# Fitting an antibody to the phosphate-binding site of SixA

The phosphohistidine phosphatase SixA presents a mixed chemical surface: a pocket of arginines and histidines, bordered by loops carrying both acidic and hydrophobic side chains. A binder must accommodate these opposite charges while offsetting the cost of stripping water from them.

Target sequence: MIQLVLARHAKSDWADEGLADHDRPLNERGRRDAPQVARAVSRRGVRPEVLLSSTALRAATTAEAFAAEFEVEVTQRADLYLADPPQLLAAAREAGADEVMVVAHDPGMSELVSRLADRDVRMVTCAVAIFTWHDGTWDDVDATAPDAFELLTP

Starting antibody Fv: VH: QVQLVQSGAEVKKPGSSVKVSCKASGYTSTGREINWVRQAPGQGLEYLGIIETELGNTNYNEKFKGRVTITADKSTSTAYMELSSLRSEDTAVYYCARLQLYDPVTKTSYAVWGQGTMVTVSS VL: DVVMTQSPLSLPVTLGQPASISCRSSQSLDDDDGSNRLYWFQQRPGQSPRRLIYQVSKRDSGVPDRFSGSGSGTDFTLKISRVEAEDVGVYYCMQRDEARRTFGQGTKLEIK

Predicted complex (target, then binder):
Amino acid sequence: MIQLVLARHAKSDWADEGLADHDRPLNERGRRDAPQVARAVSRRGVRPEVLLSSTALRAATTAEAFAAEFEVEVTQRADLYLADPPQLLAAAREAGADEVMVVAHDPGMSELVSRLADRDVRMVTCAVAIFTWHDGTWDDVDATAPDAFELLTP
Amino acid sequence: QVQLVQSGAEVKKPGSSVKVSCKASGYTSTGREINWVRQAPGQGLEYLGIIETELGNTNYNEKFKGRVTITADKSTSTAYMELSSLRSEDTAVYYCARLQLYDPVTKTSYAVWGQGTMVTVSS
Amino acid sequence: DVVMTQSPLSLPVTLGQPASISCRSSQSLDDDDGSNRLYWFQQRPGQSPRRLIYQVSKRDSGVPDRFSGSGSGTDFTLKISRVEAEDVGVYYCMQRDEARRTFGQGTKLEIK
Repeated sequence: MIQLVLARHAKSDWADEGLADHDRPLNERGRRDAPQVARAVSRRGVRPEVLLSSTALRAATTAEAFAAEFEVEVTQRADLYLADPPQLLAAAREAGADEVMVVAHDPGMSELVSRLADRDVRMVTCAVAIFTWHDGTWDDVDATAPDAFELLTP
Repeated sequence: QVQLVQSGAEVKKPGSSVKVSCKASGYTSTGREINWVRQAPGQGLEYLGIIETELGNTNYNEKFKGRVTITADKSTSTAYMELSSLRSEDTAVYYCARLQLYDPVTKTSYAVWGQGTMVTVSS
Repeated sequence: DVVMTQSPLSLPVTLGQPASISCRSSQSLDDDDGSNRLYWFQQRPGQSPRRLIYQVSKRDSGVPDRFSGSGSGTDFTLKISRVEAEDVGVYYCMQRDEARRTFGQGTKLEIK
């Protein structure tokens, strides 16, 4: 079984024009949404073995809320910052696990989820897409249709 | 005082590539992003992509993926935009810009654009 | 992707009269903390663009107070209370979200 959990970071703060984009924090909505969605995903019985995050503050902070629910540590990857679908998939494959979560950014996250779901999916902030290949390996990801797809939003 | 100075005008043949440079001067810190924008004659502004100059991460407008490559050299404070497989519709003025800067002394936000680089693609 | 739509695309104005330029986004630019993701640029003939307005309504330094920005959600407006000859040019709205920047089509302001 392969389970790929793809999340866009929670809502970030745009008010401070003096911050680099990489360093923008979550806003109040994002700080509220991240633990709520993490609990919702956990209630579905989803338990990633590896939790990857972009190094951007908003992605890492979102990932920490999920880490608390799943009792795993966040592994930050610099190549996930502003990543497109190939970088997102490569990071998941390189994790060395069958159940992997990735927290990163748009437009790459929406593009990858839409490609895997074979339909247009817009990943709003803090959206989580859960894909499952019951009898698959990583060779089946992005090569065959998933057996299950679920989308959670805040 | 931040300035962005771009390389000079170029005339290119269809099928070739062009590489435009953008040198930043007048500061030593916080501006970490260079945006690239083009403007065909008589047309509006079209966003090409961005580079985060400290980390090297890029993101490109989907229209140009596969043809555009944006790079930066931190040692010279210079960013580059390369566009390959040129066509006549790529004839445009190409701009680099820092669209979100902050001056900590005056506590003001501002933006800086390069002077533009005319790229003409003709047979 | 967020689409930015400006109107009008051409705006002839008599000197000294007001002007108003509309910008509409395909998605809300608001958030709970008062989103500031809408900007206005001016491009005078033969020049690079310059920023006029940031965070919907804040003027950049050196921008005359006859320029004002307003709006929320999906609808934004740039107003010039009294058009002067130096205001001739093309005006663009822009949105910002992560790596994405999207410009409107531009509004060409001309003196009648």

All structures and binding outcomes here were computed, with no affinity measurements behind them. Numbering is sequential along each chain. Antibody residues are marked VH or VL, and unmarked residues belong to SixA. In each round, a script mutated the baseline, the best design so far, and mutations were carried forward only where stated.

## CDR-H2 and the surface around Y81

Round 1 introduced VH N57→Y, and the antibody ended up with far worse predicted binding. The asparagine had hydrogen-bonded to the backbone of A78 and Y81. Tyrosine lay against both residues but bonded to H22 and T55 instead, and VH E52 lost contact with Y81. The ring may have been too bulky for this position.

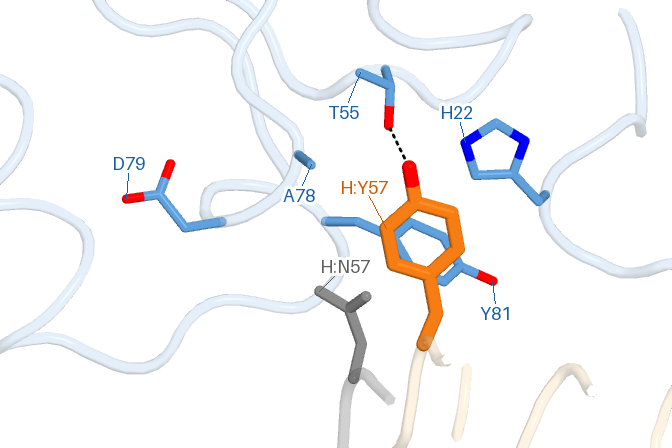
VH N57→Y is shown near H22, T55, A78 and Y81, with the old side chain gray, the new one orange and target residues blue. Each close-up shows one of several predicted models, with close polar atoms joined by dashes; the text counts only contacts that most of the models share.

Consider round 2, VH E52→D with VH N57→A, which improved predicted binding. Both shorter side chains still touched Y81, while VH R32 gave up a salt bridge to D23 and met H22. The asparagine's hydrogen bonds thus appeared dispensable, although neither mutation could be credited alone. Both entered the baseline.

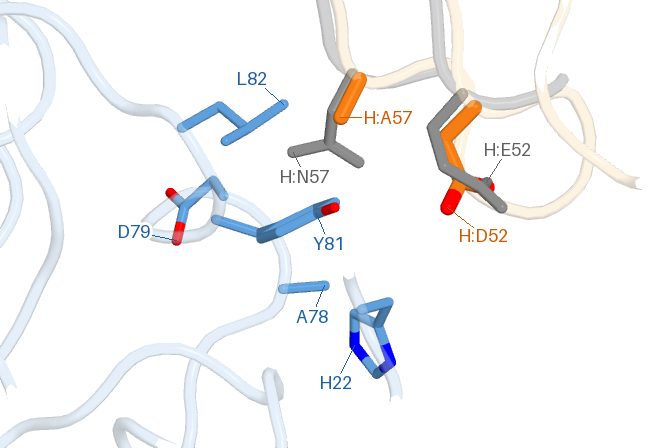
VH E52→D and VH N57→A are shown with H22, A78, Y81 and L82.

## The light-chain loops and their heavy-chain neighbors

The entry for round 3, VL S35→E, was a predicted improvement on the baseline and was kept. Serine had made no lasting contact, whereas glutamate rested against W14. The antibody shifted, gaining a hydrogen bond from VL Y54 to E17 and losing a salt bridge from VL D32 to R29. Either the longer reach or the repositioning may have helped.

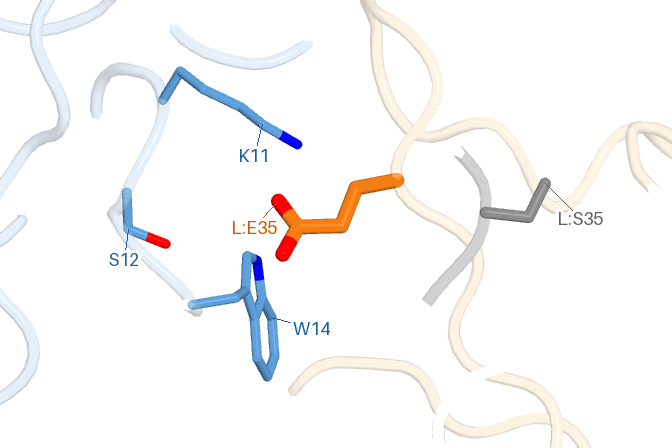
VL S35→E is shown near K11, S12 and W14, with the old binder overlaid on the new pose.

As for VL R100→N in round 4, the antibody ended up binding worse in the model. Arginine had lain against P107 and formed salt bridges with D84 and E111. Asparagine found no stable partner and the pose shifted, suggesting that this acidic patch needed a long, positive side chain.

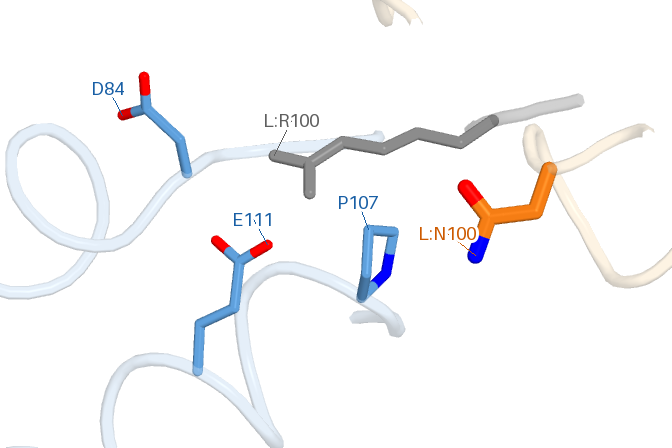
VL R100→N is shown with D84, P107 and E111.

Round 5 combined VH S109→A with VL N36→D, which worsened predicted binding. Alanine turned a glancing contact with E17 into a closer one, while VL position 36 stayed off the target. As the pose shifted, however, E17 lost its interactions with VH Y102, VL Y54 and VL K58, perhaps outweighing that gain.

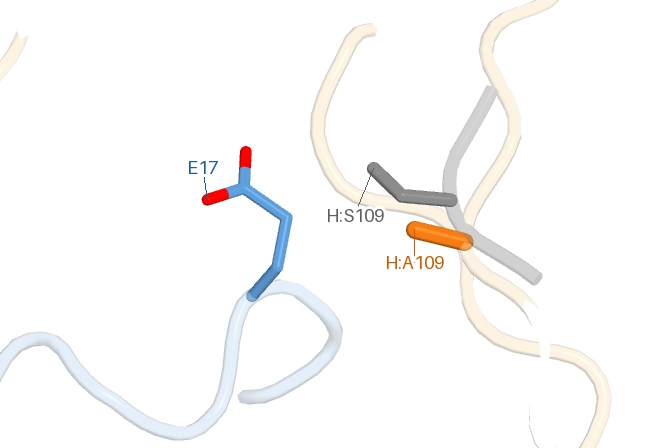
VH S109→A is shown beside E17.

In round 6, VL E35→P with VL A99→M gave a large predicted regression from the baseline. Proline touched A15 in place of W14. Methionine kept alanine's contact with L82 but also reached the charged D21, and VH N59 lost its hydrogen bonds to L82 and D84. A stiffened loop or crowding could have been responsible.

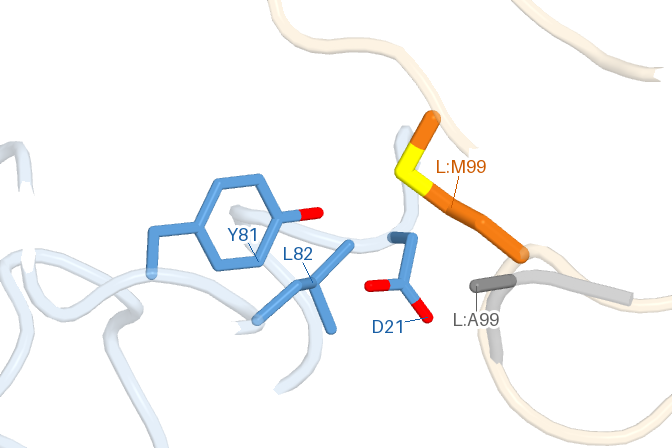
VL A99→M is shown near D21, Y81 and L82, with the old binder overlaid on the new pose.

With VH D52→Y and VL E35→Y in round 7, predicted binding ended up far worse. The antibody adopted a different pose. VH position 52 left Y81 for D84, P86 and Q87, while the VL tyrosine only grazed W14 and D106. The earlier arrangement probably could not accommodate one or both rings.

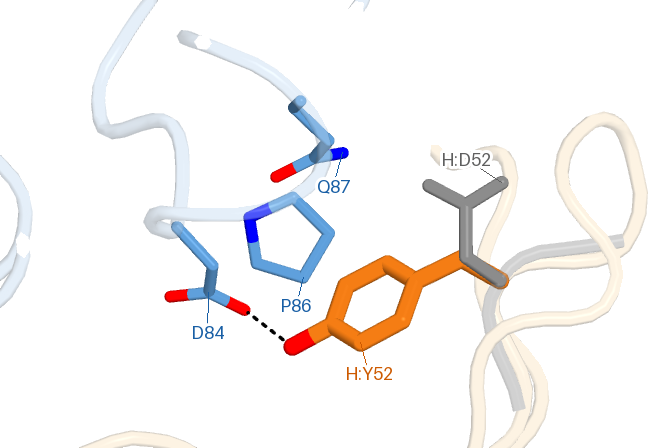
VH D52→Y is shown near D84, P86 and Q87, with the old binder overlaid on the new pose.

Consider round 8, VH K107→G with VH S109→A, which weakened computed binding. VH position 107 had no steady partner before or after, and alanine again drew closer to E17. The pose shifted and VH Y102 lost E17 and G18. This echoed round 5, although the alanine was never tested alone.

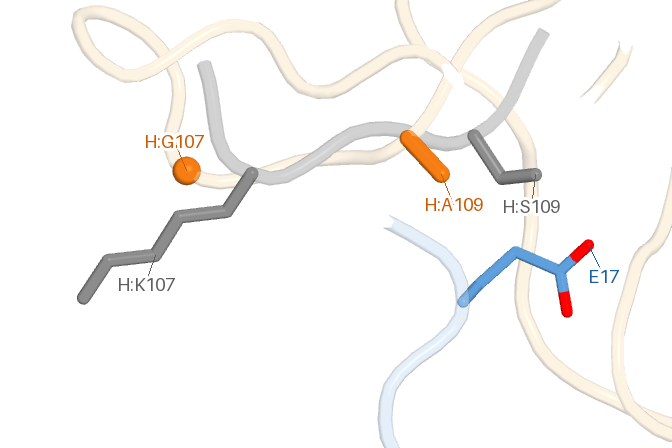
VH K107→G and VH S109→A are shown with E17.

## The pocket and its rim

Round 9 brought VL D30→V, VL D60→S and VL E98→M, together a predicted improvement on the baseline. VL E98 had formed salt bridges with R8 and R58 and hydrogen bonds with H9 and H105, much as a phosphate might. Methionine instead nestled against Y81, L82 and H105, possibly avoiding the cost of burying a charge. The backbone of VL V30 gained a hydrogen bond to R122, while VL position 60 remained out of contact. All three were kept, their separate contributions unknown.

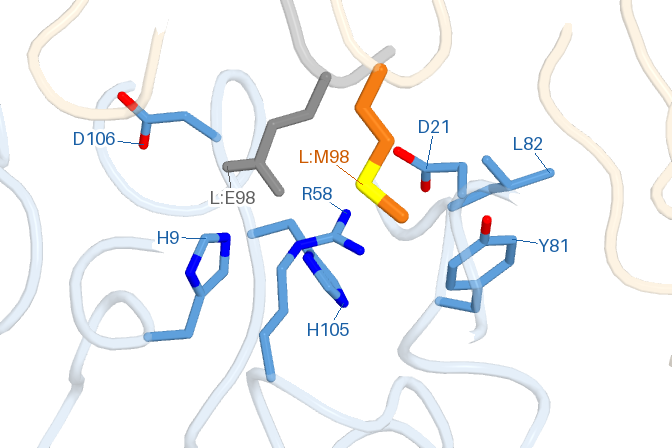
VL E98→M is shown among H9, R58, Y81, L82 and H105.

As for VL D97→E with VL R100→G in round 10, modelled binding ended up far worse. Both original residues had touched P107, and neither replacement held the target. Losing the arginine's salt bridges to D84 and E111 probably contributed, as in round 4.

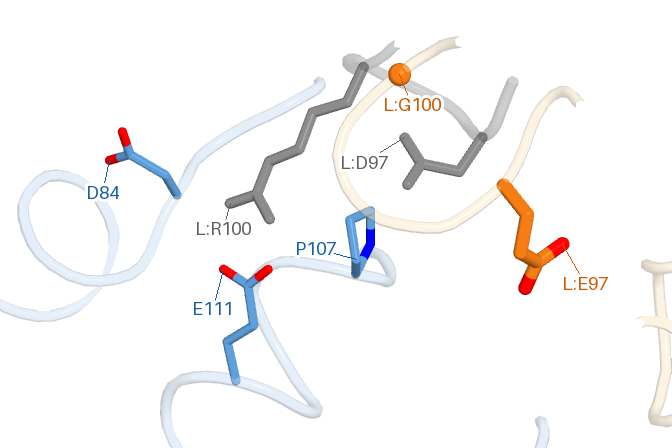
VL D97→E and VL R100→G are shown with D84, P107 and E111.

Round 11 paired VH Y102→N with VL D32→N, which lowered predicted affinity. The VH asparagine retained contact with E17 and G18 and added hydrogen bonds to the backbone of E17 and L19. The VL asparagine kept bonds to K11 and T125 and added R8. These contacts did not readily explain the decline.

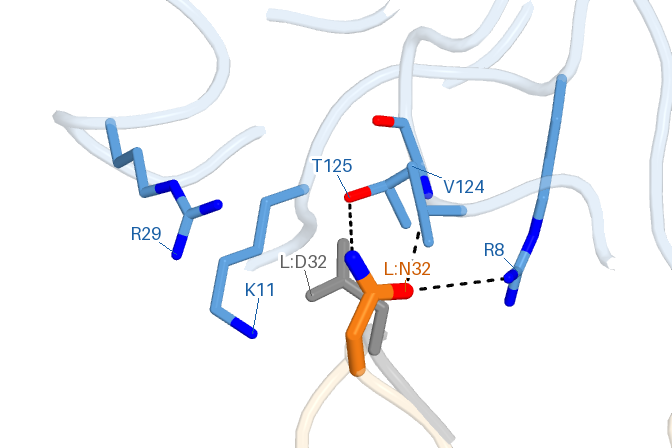
VL D32→N is shown near R8, K11, V124 and T125.

The entry for round 12, VL D97→Y with VL M98→E, was a predicted step back from the baseline. Tyrosine kept the P107 contact and hydrogen-bonded to D106. Glutamate recovered its salt bridges to R8 and R58 but surrendered methionine's contacts with Y81, L82 and H105. Together with round 9, this suggested a preference for nonpolar packing, though neither round isolated it.

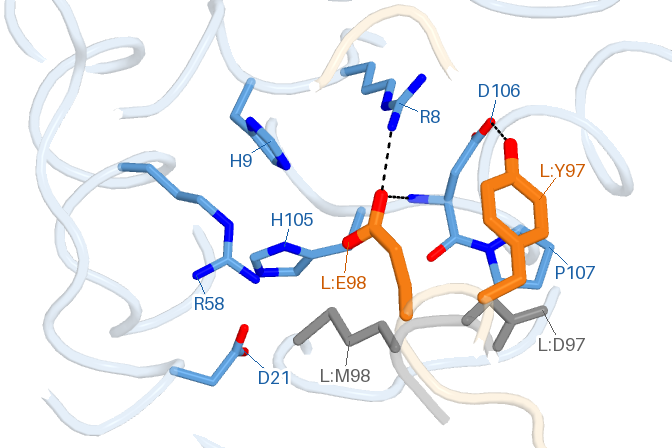
VL D97→Y and VL M98→E are shown with R8, R58, H105, D106 and P107.

With VL D32→K in round 13, the antibody ended up a weaker predicted binder. Aspartate had fitted against V124 and hydrogen-bonded to T125 and, through its backbone, K11. Lysine kept none of this, and VL D31 switched its salt bridge from R8 to K11. A long cation seemed poorly suited to this basic neighborhood.

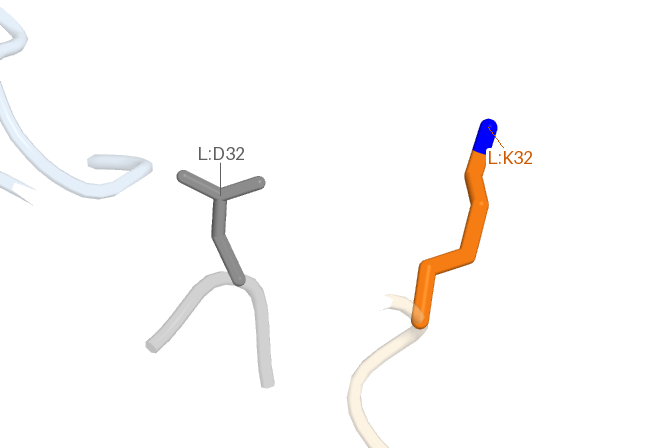
VL D32→K is shown with the old binder overlaid on the new pose and no target residue close enough to draw.

## CDR-H3 and CDR-L3

Consider round 14, VH Y102→R with VL A99→V, which greatly worsened predicted binding. Arginine exchanged the E17 contact for a salt bridge to D16. Valine reached D21 as well as L82, the pose shifted, and VH N59 lost its bond to the L82 backbone. The resemblance to round 6 hinted at limited room around VL A99.

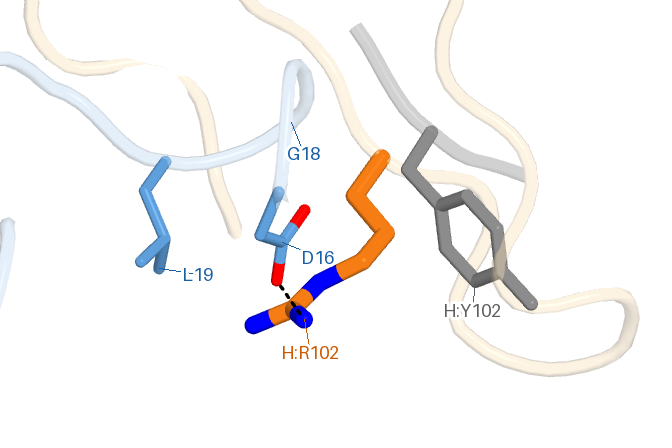
VH Y102→R is shown near D16, G18 and L19, with the old binder overlaid on the new pose.

In round 15, VH Y102→T with VL D97→I produced a large computed regression from the baseline. Threonine replaced the ring's packing against E17 and G18 with a hydrogen bond to the E17 backbone. Isoleucine lost the P107 contact, and VL D31 lost its salt bridge to R8. Either mutation could have caused the decline.

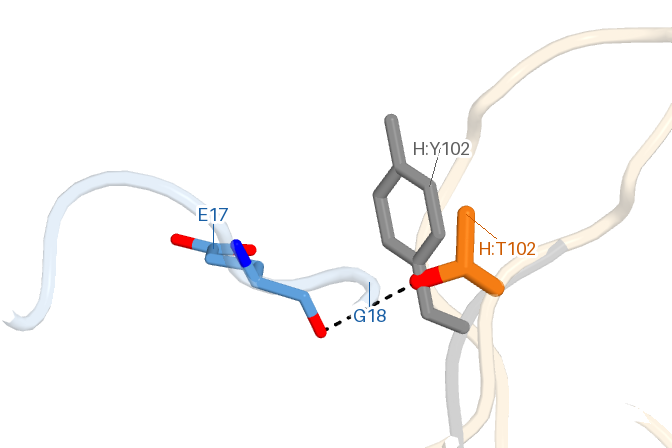
VH Y102→T is shown beside E17 and G18.

## The interface as a whole

The best design came from round 9 and was predicted to bind far better than the start, with a confidently modelled interface. It carried VH E52→D, VH N57→A, VL D30→V, VL S35→E, VL D60→S and VL E98→M.

Final sequence: VH: QVQLVQSGAEVKKPGSSVKVSCKASGYTSTGREINWVRQAPGQGLEYLGIIDTELGATNYNEKFKGRVTITADKSTSTAYMELSSLRSEDTAVYYCARLQLYDPVTKTSYAVWGQGTMVTVSS VL: DVVMTQSPLSLPVTLGQPASISCRSSQSLVDDDGENRLYWFQQRPGQSPRRLIYQVSKRSSGVPDRFSGSGSGTDFTLKISRVEAEDVGVYYCMQRDMARRTFGQGTKLEIK

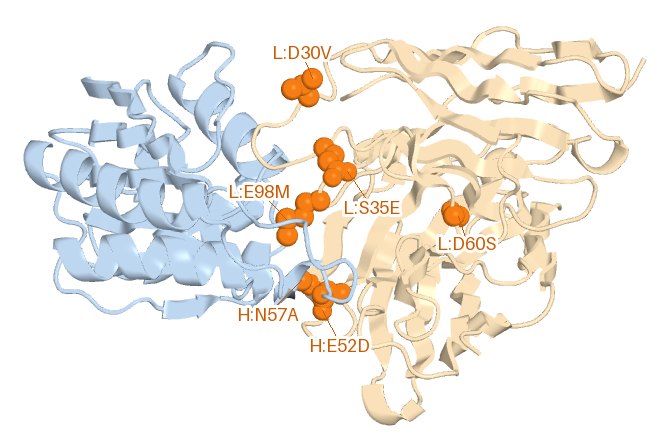
The final complex is shown with SixA pale blue, the antibody pale orange and the mutated side chains as orange spheres.

The predictions favored matching each patch separately. Single mutations supported a long cation at VL 100 facing D84 and E111, aspartate over lysine at VL 32 beside T125, and glutamate at VL 35, although its W14 contact did not persist. In the final model, VL D31 and VL D33 also paired with R8 and R24, while VH N59 and VH K65 held D84.

Combined mutations pointed, less certainly, to methionine at VL 98 against Y81, L82 and H105, aspartate at VL 97 beside P107, tyrosine at VH 102 over E17 and G18, and small side chains at VH 52, VH 57 and VL 99. The predictions disfavored adding bulk at those small positions, removing VL R100, or trading established packing for extra hydrogen bonds and salt bridges.